A nanobody against the DUF1330 domain-containing protein of Tritonibacter litoralis

The target is a DUF1330 domain-containing protein from Tritonibacter litoralis, and its sequence is: MPVTVMAVTSVNEENPEALSTYLYLTTPLIHQAGGRVVRSYTVKHSLEGGDQAQTVTLIEYPSQDVVDRLFNSSEYAAIRPIREQAFCNYQVSIVE
The binder is a nanobody, numbered sequentially along its chain, and its starting sequence is: QVQLVESGGGLVQAGGSLRLSCAASGYTGGIRTMGWFRQAPGKEREGVAAMTSSSGTPLYADSVKGRFTISRDKGKNTVYLQMDSLKPEDTATYYCAALVERGALDVSLHWGQGTQVTVSS

In silico complex, binder last:
């Protein structure tokens, strides 16, 4: 049963190289798990709650099992330090 | 259509050198990152080297540091891999990889067809 993962992120504009490294390291892992980006949005401006530079990315995977294996993998764990440098805010969730 | 064209693979004796190249075309957005992966028979594909931008800091796998040098041509979106002091363990199919921007944090990953590198002892 397909599963959708939602990432809500705010990029750390002071470290753009970290973002590029993060994407380079994570994108092959997402592909190997069968994930694909189905939709991506960037906040143009906020209607309420103040302006926040955020991106919402929706990635569909074939099953819960592949998501669990990806996020629990040692390869992903090794990327977490660069992820922390790439984003000021990072939230990732399974959605329905 | 994004296309990645590799060249420069071949057979070489241990201790020798090869230079791989990969040229990107057909992209509509910017290329964020170009780099090289490799895959030996029966093993998983692994990262070798990457340039995160045309002037960014190179990233290398520990197994190739000091022996391999990646570079990128600013005007042509061509990436090169200079491989020196080659070892039999470097034998693999080498794949060019590119992340092409499509929107904010929306990147597409593209692979070349691969070029064989064989290092004999």
């Amino acid at each position: 049963m397909p599963v959708t993962v939602m990432a809500v992120t705010s990029v750390n504009e002071e470290n753009p190289e970290a973002l590029s490294t993060y994407l380079y390291l994570t994108t092959p892992l997402i592909h190997q798990a069968g994930g694909r980006v189905v939709r991506s949005y960037t906040v143009k401006h906020s209607l309420e709650g103040g302006d926040q530079a955020q991106t919402v990315t929706l990635i569909e995977y074939p099953s819960q099992d592949v998501v669990d294996r990806l996020f629990n993998s040692s390869e992903y764990a090794a990327i977490r330090p660069i992820r922390e440098q790439a984003f000021c805010n990072y939230q990732v969730s399974i959605v329905e | 259509q994004v296309q990645l064209v590799e060249s420069g693979g071949g057979l070489v004796q241990a201790g020798g050198s090869l230079r791989l190249s990969c040229a990107a075309s057909g992209y509509t957005g910017g290329i964020r990152t170009m780099g090289w992966f490799r895959q030996a028979p029966g093993k998983e594909r692994e990262g070798v080297a990457a340039m995160t931008s045309s002037s960014g800091t190179p990233l290398y796998a520990d197994s190739v540091k000091g022996r391999f040098t990646i570079s990128r041509d600013k005007g042509k979106n061509t990436v090169y891999l200079q491989m020196d002091s080659l070892k039999p363990e470097d034998t693999a199919t080498y794949y060019c990889a590119a992340l092409v921007e499509r929107g904010a944090l929306d990147v597409s990953l593209h692979w070349g067809q691969g070029t064989q590198v064989t290092v004999s002892s």
All structures here are computed models, and whether each change strengthens, weakens or preserves binding is likewise a computed judgement, not a measurement.

The first variant is R32I, in CDR1 of the binder. It is predicted to weaken binding, so the starting design remains the current lead. There, Arg32 hydrogen-bonds to the target's Ser20 and rests against Ser20 and Leu23. The model gives no reliable placement for the isoleucine variant, so its own contacts cannot be read. A likely reason for the loss is that isoleucine lacks arginine's length and its charged, polar end.

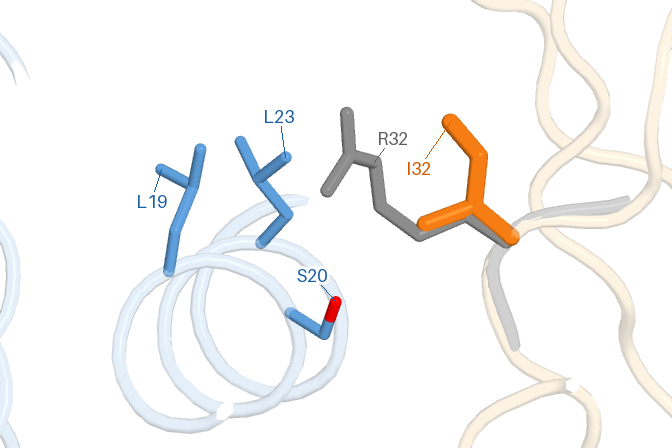
Close-up of R32I laid onto the earlier design's pose, with the old side chain in gray, the new one in orange and the target's Leu19, Ser20 and Leu23 in blue. Dashes in these pictures mark polar contacts in a single prediction; the discussion ignores those that don't recur across predictions.

The next variant, L109Y, lies late in CDR3. The modelled interaction is about as strong as before, and the current lead is kept. Leu109 sits against Thr27, Pro28 and His31 of the target. Tyr109 keeps Thr27 and Pro28, leaves His31, and adds both packing against Tyr24 and a hydrogen bond to that residue's backbone. Elsewhere, Arg32 loses its packing on Ser20 and Leu23. These gains and losses may roughly cancel.

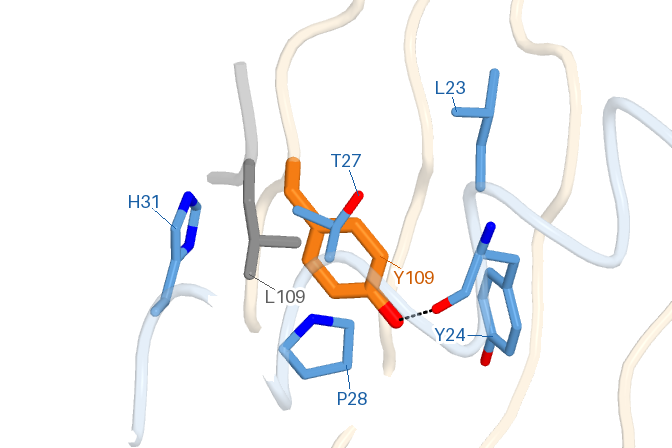
Close-up of L109Y, with the target's Leu23, Tyr24, Thr27, Pro28 and His31.

L105S is also a CDR3 swap, and it is expected to hurt binding; the lead does not change. Leu105 fills a largely greasy patch of the target, touching Val11, Leu19 and Thr55. No dependable pose emerges for the serine variant. Serine is small and polar, so it probably cannot replace the hydrophobic contact that leucine makes with Val11 and Leu19.

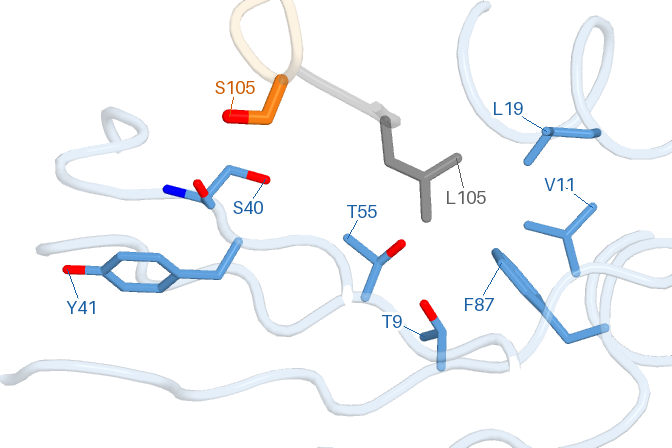
Close-up of L105S laid onto the earlier design's pose, with target residues including Val11, Leu19, Ser40, Tyr41 and Thr55.

In CDR2, the variant G56L replaces the smallest residue with a bulky, greasy one. A predicted loss follows, and the lead stands. Gly56 has only marginal contact with the target's Glu17, so little direct binding is given up. The new pose is too uncertain to show where Leu56 goes, but a large hydrophobic side chain is probably a poor neighbour for a charged glutamate.

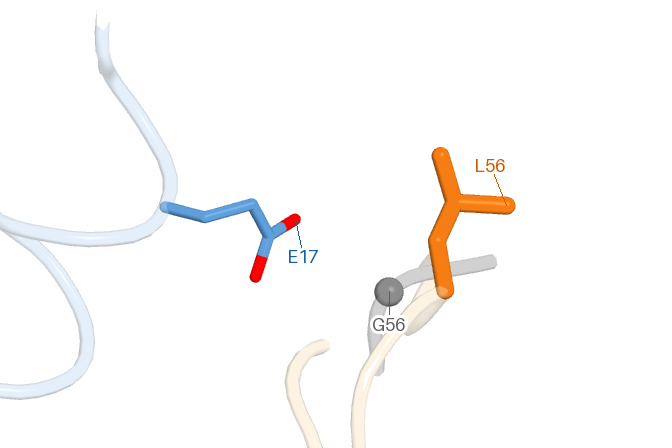
Close-up of G56L, with the target's Glu17.

R32Y returns to the CDR1 arginine that bonds to Ser20 and packs on Leu23. This swap, too, is predicted to diminish binding, and it is not carried forward. The tyrosine's contacts are not resolved with any confidence. Tyrosine can form hydrogen bonds, so a polar group alone does not seem to be enough here; arginine's long, flexible, charged side chain may be what matters.

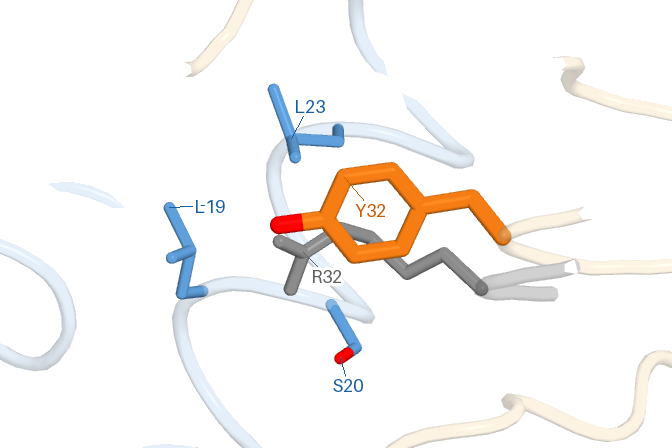
Close-up of R32Y, with the target's Leu19, Ser20 and Leu23.

T52L changes a CDR2 threonine that lies against Ser20 and Thr21 of the target. The modelled interaction gets much weaker, a large drop, and the lead is retained. The leucine variant has no trustworthy pose from which to read new contacts. Leucine has no polar group to offer this polar stretch of the target, which may explain why it fares so badly.

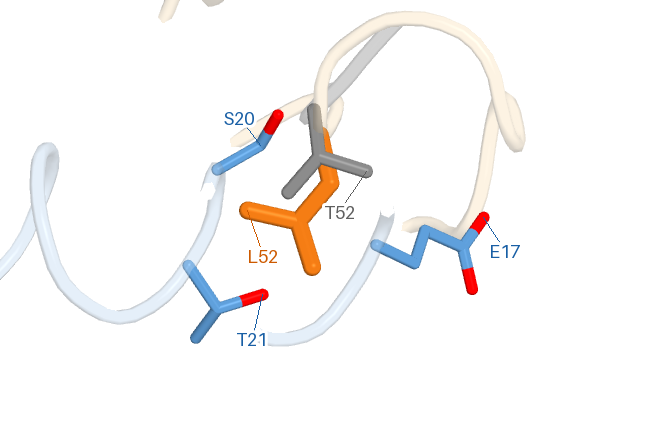
Close-up of T52L laid onto the earlier design's pose, with the target's Glu17, Ser20 and Thr21.

R32H puts histidine at the same CDR1 position. It is expected to hurt binding, leaving the lead as it was. Again the model does not settle on a clear arrangement, so the fate of the contacts with Ser20 and Leu23 is unknown. Histidine is polar but shorter than arginine and mostly uncharged at neutral pH, which fits the losses seen with isoleucine and tyrosine.

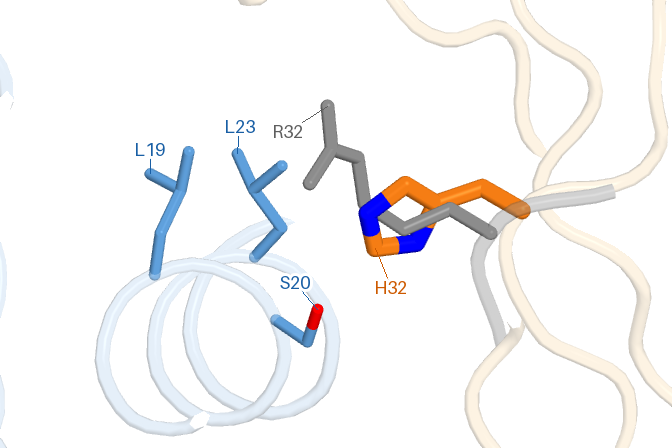
Close-up of R32H, with the target's Leu19, Ser20 and Leu23.

A50V adds a little bulk at the start of CDR2. Binding is predicted to weaken, and the alanine stays in the lead. Ala50 lies directly against the target's Tyr24. How Val50 would sit is not modelled with confidence, but the extra size may be difficult to fit beside that large aromatic ring.

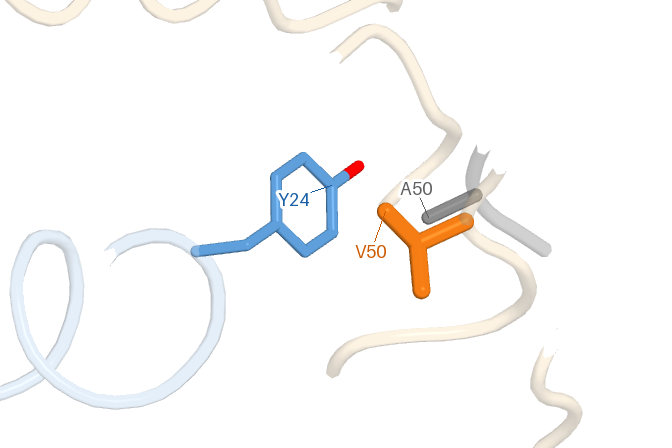
Close-up of A50V, with the target's Tyr24.

T52Q tests a longer, polar side chain at position 52. The prediction is essentially level with the lead, which is kept. Gln52 still packs on Ser20, but trades Thr21 for Glu17. Nearby, Leu59 gains contact with Thr21, while the backbone of Thr57 loses its hydrogen bond to Glu17. Glutamine's polar amide probably suits these neighbours better than leucine's greasy side chain.

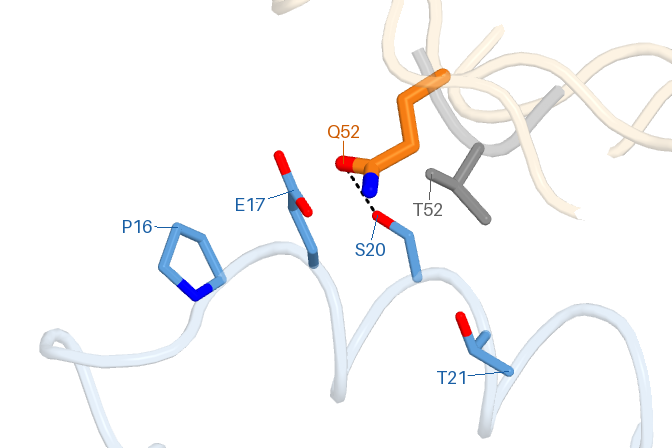
Close-up of T52Q, with the target's Pro16, Glu17, Ser20 and Thr21.

L59I exchanges one hydrophobic residue for another of equal size in CDR2. No real change in binding is predicted, and the lead holds. Leu59 packs on the target's Leu25, whereas Ile59 packs on Thr21 instead. Thr52 gives up its own contact with Thr21, and the hydrogen bond from Thr57's backbone to Glu17 disappears. The similar size and greasiness of the two side chains may account for the even result.

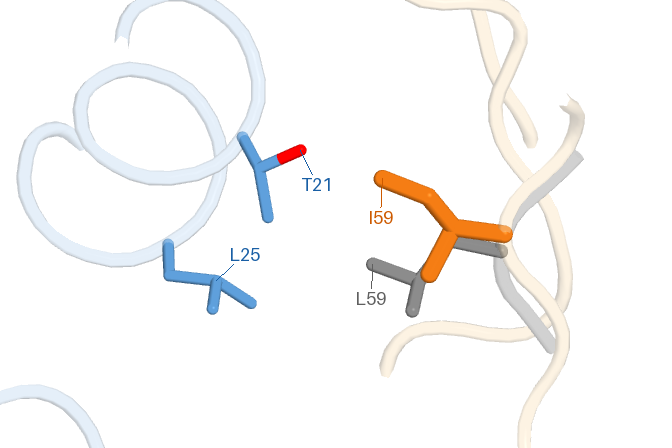
Close-up of L59I, with the target's Thr21 and Leu25.

E101M replaces a charged CDR3 residue with a hydrophobic one. It is predicted to strengthen binding and becomes the current lead. Glu101 has no lasting contact with the target, but Met101 packs on Leu19, Ser20 and Leu23. Around it, Arg32 loses its hydrogen bond to Ser20 and its packing on Leu23, while Thr33 gains a bond to Ser20. Methionine's long, greasy side chain likely suits the two leucines in a way that a charged one does not.

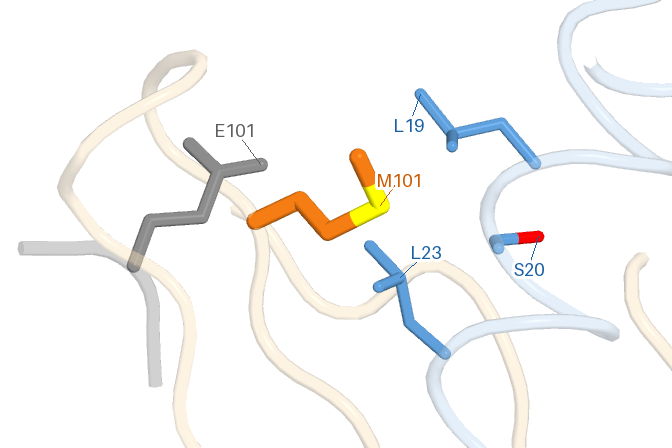
Close-up of E101M, with the target's Leu19, Ser20 and Leu23.

A104N, built on that lead, places a polar side chain further along CDR3. It brings a predicted loss and is set aside. Ala104 lies only at the edge of contact with Thr42 and Thr55, and Asn104 finds no stable partner at all. Meanwhile, Met101 loses Leu19, and Thr33 loses its hydrogen bond to Ser20, although Arg32 regains one. The polar amide probably gains too little here to pay for being buried or rearranged.

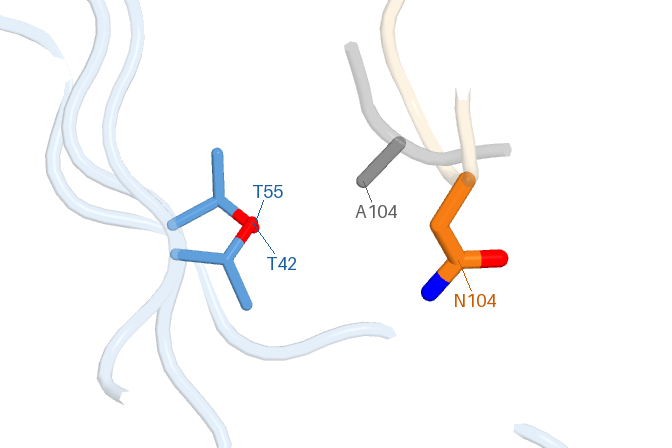
Close-up of A104N, with the target's Thr42 and Thr55.

T52V comes back to CDR2, where Thr52 in the current lead both hydrogen-bonds to and packs on Glu17. This swap is predicted to weaken binding, so threonine remains. Val52 only grazes Glu17, Ser20 and Thr21. Valine closely matches threonine in shape but has no hydroxyl, so the missing hydrogen bond is a plausible cause. Met101 also loses its contact with Leu19.

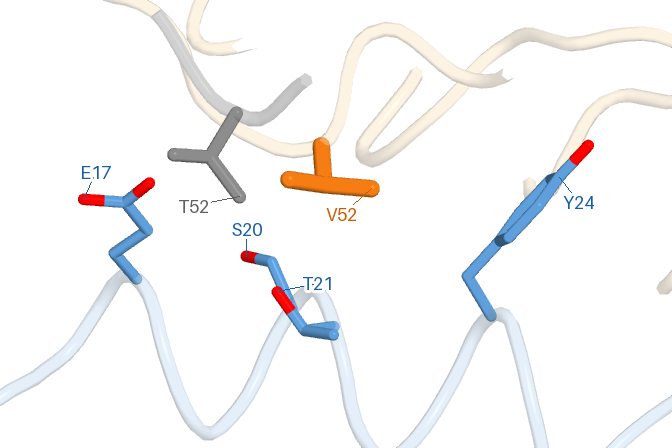
Close-up of T52V, with the target's Glu17, Ser20, Thr21 and Tyr24.

A104L gives position 104 a larger, hydrophobic side chain. The modelled interaction gets stronger, and this variant is the new current lead. Where Ala104 only skirts Thr42 and Thr55, Leu104 packs on the target's Val11. Ser54 also gains a hydrogen bond to Glu17, while Met101 gives up Ser20. The added greasy contact with Val11 is the likeliest source of the gain, and it agrees with the poor showing of asparagine.

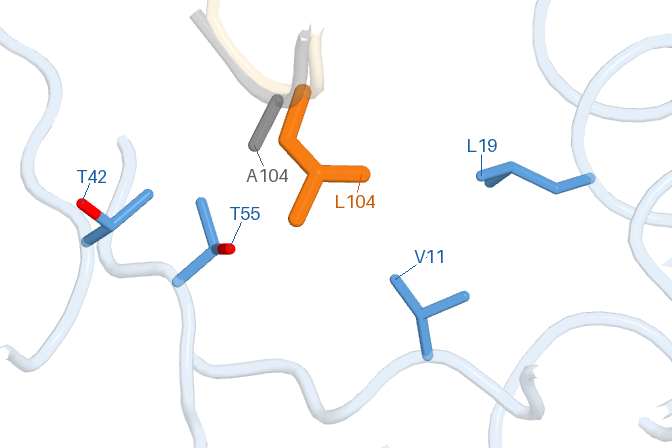
Close-up of A104L, with the target's Val11, Leu19, Thr42 and Thr55.

S55F introduces a large aromatic residue in CDR2. Binding is expected to stay about where it was, and the lead is unchanged. Both Ser55 and Phe55 make only slight contact with Glu17, so the ring adds little of its own. Arg32, Thr33 and Met101 each gain packing on Ser20, while Leu105 loses Tyr41. The contacts give no clear reason why these shifts leave the prediction level.

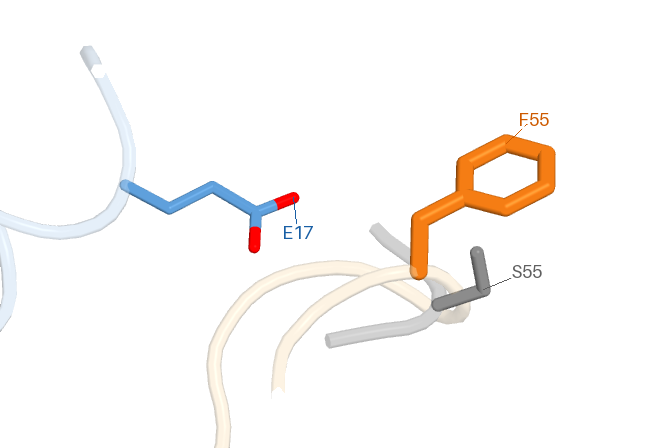
Close-up of S55F, with the target's Glu17.

V107F enlarges a hydrophobic side chain in CDR3. The swap is predicted to boost binding and is carried forward as the current lead. Val107 and Phe107 both pack on the target's Leu23, so the partner is the same. Phenylalanine's larger, aromatic surface may cover that leucine better. Arg32 and Met101 also gain packing on Ser20, and Glu44 in the framework gains contact with Gln32 of the target.

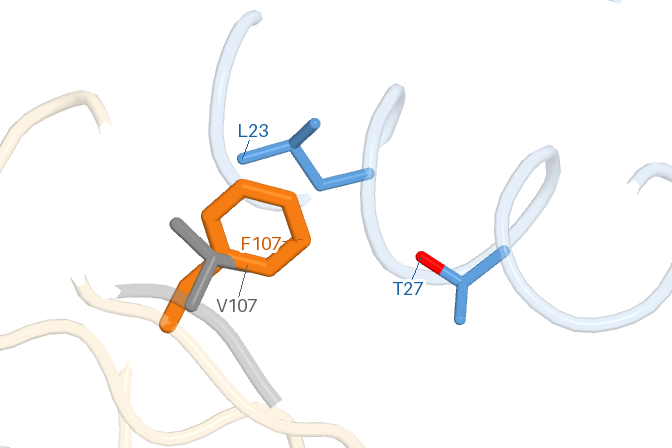
Close-up of V107F, with the target's Leu23 and Thr27.

T52N puts a compact amide at the CDR2 position that faces Glu17 and Ser20. It is expected to help, and it replaces the lead. Thr52 hydrogen-bonds to Glu17 and packs on it; Asn52 keeps the packing but forms its hydrogen bond with Ser20 instead. One bond for another does not by itself explain a gain, though the result fits a position that tolerates polar side chains and disfavours greasy ones.

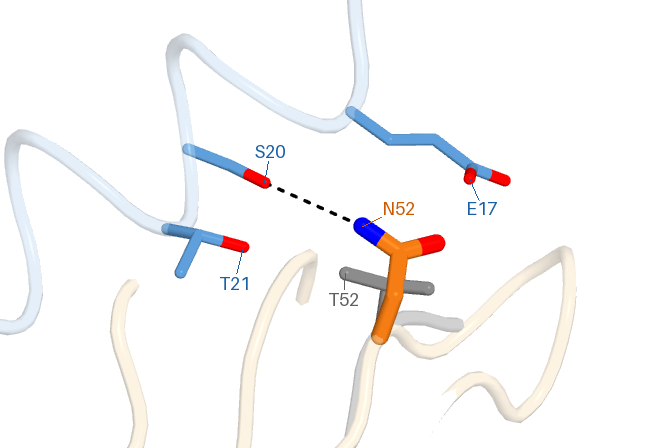
Close-up of T52N, with the target's Glu17, Ser20 and Thr21.

This last variant is the best design overall. It combines E101M + A104L + V107F + T52N, and its predicted binding is far stronger than that of the starting nanobody.

The final sequence is: QVQLVESGGGLVQAGGSLRLSCAASGYTGGIRTMGWFRQAPGKEREGVAAMNSSSGTPLYADSVKGRFTISRDKGKNTVYLQMDSLKPEDTATYYCAALVMRGLLDFSLHWGQGTQVTVSS

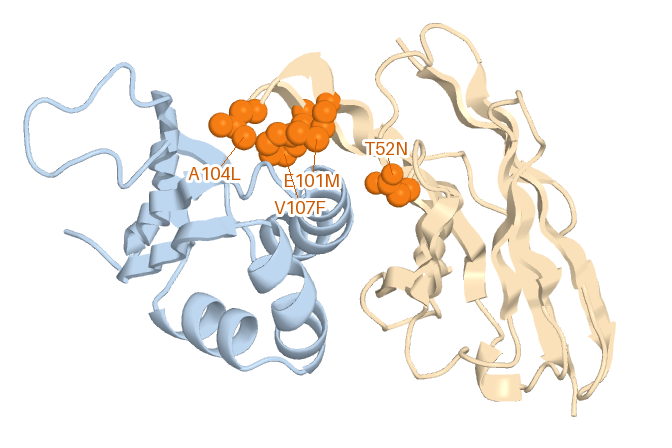
The whole final complex, with the target in pale blue, the binder in pale orange and the side chains that differ from the start shown as orange spheres.

Taken together, the predictions favor a binder that offers this target a greasy CDR3 and a polar CDR2 edge. In CDR3, Met101 and Phe107 cover Leu23, with Met101 also reaching Leu19, while Leu104 and Leu105 meet Val11, Thr55 and the neighbouring strand residues. These positions call for sizeable hydrophobic side chains; serine at 105 and asparagine at 104 are both predicted to cost binding. Position 109 is more forgiving, since leucine and tyrosine score alike against Thr27 and Pro28.

Target residue Tyr24 is a second anchor, held by Phe37, Leu99, Leu109 and backbone hydrogen bonds from Gly35, Trp36 and Ala49. Ala50 lies against it too, and is best kept small, judging by the one larger residue tried.

Around Glu17 and Ser20, polar side chains are the better choice. At position 52, asparagine is favored, threonine and glutamine are workable, and leucine and valine are best avoided. Leucine at 56 is also disfavoured. Arg32 is worth keeping, as isoleucine, tyrosine and histidine all lose in the starting design, though its exact contacts shift as the lead changes and it was not retested later. Each gain was judged on top of the earlier ones, so how far any of these swaps would help alone remains open.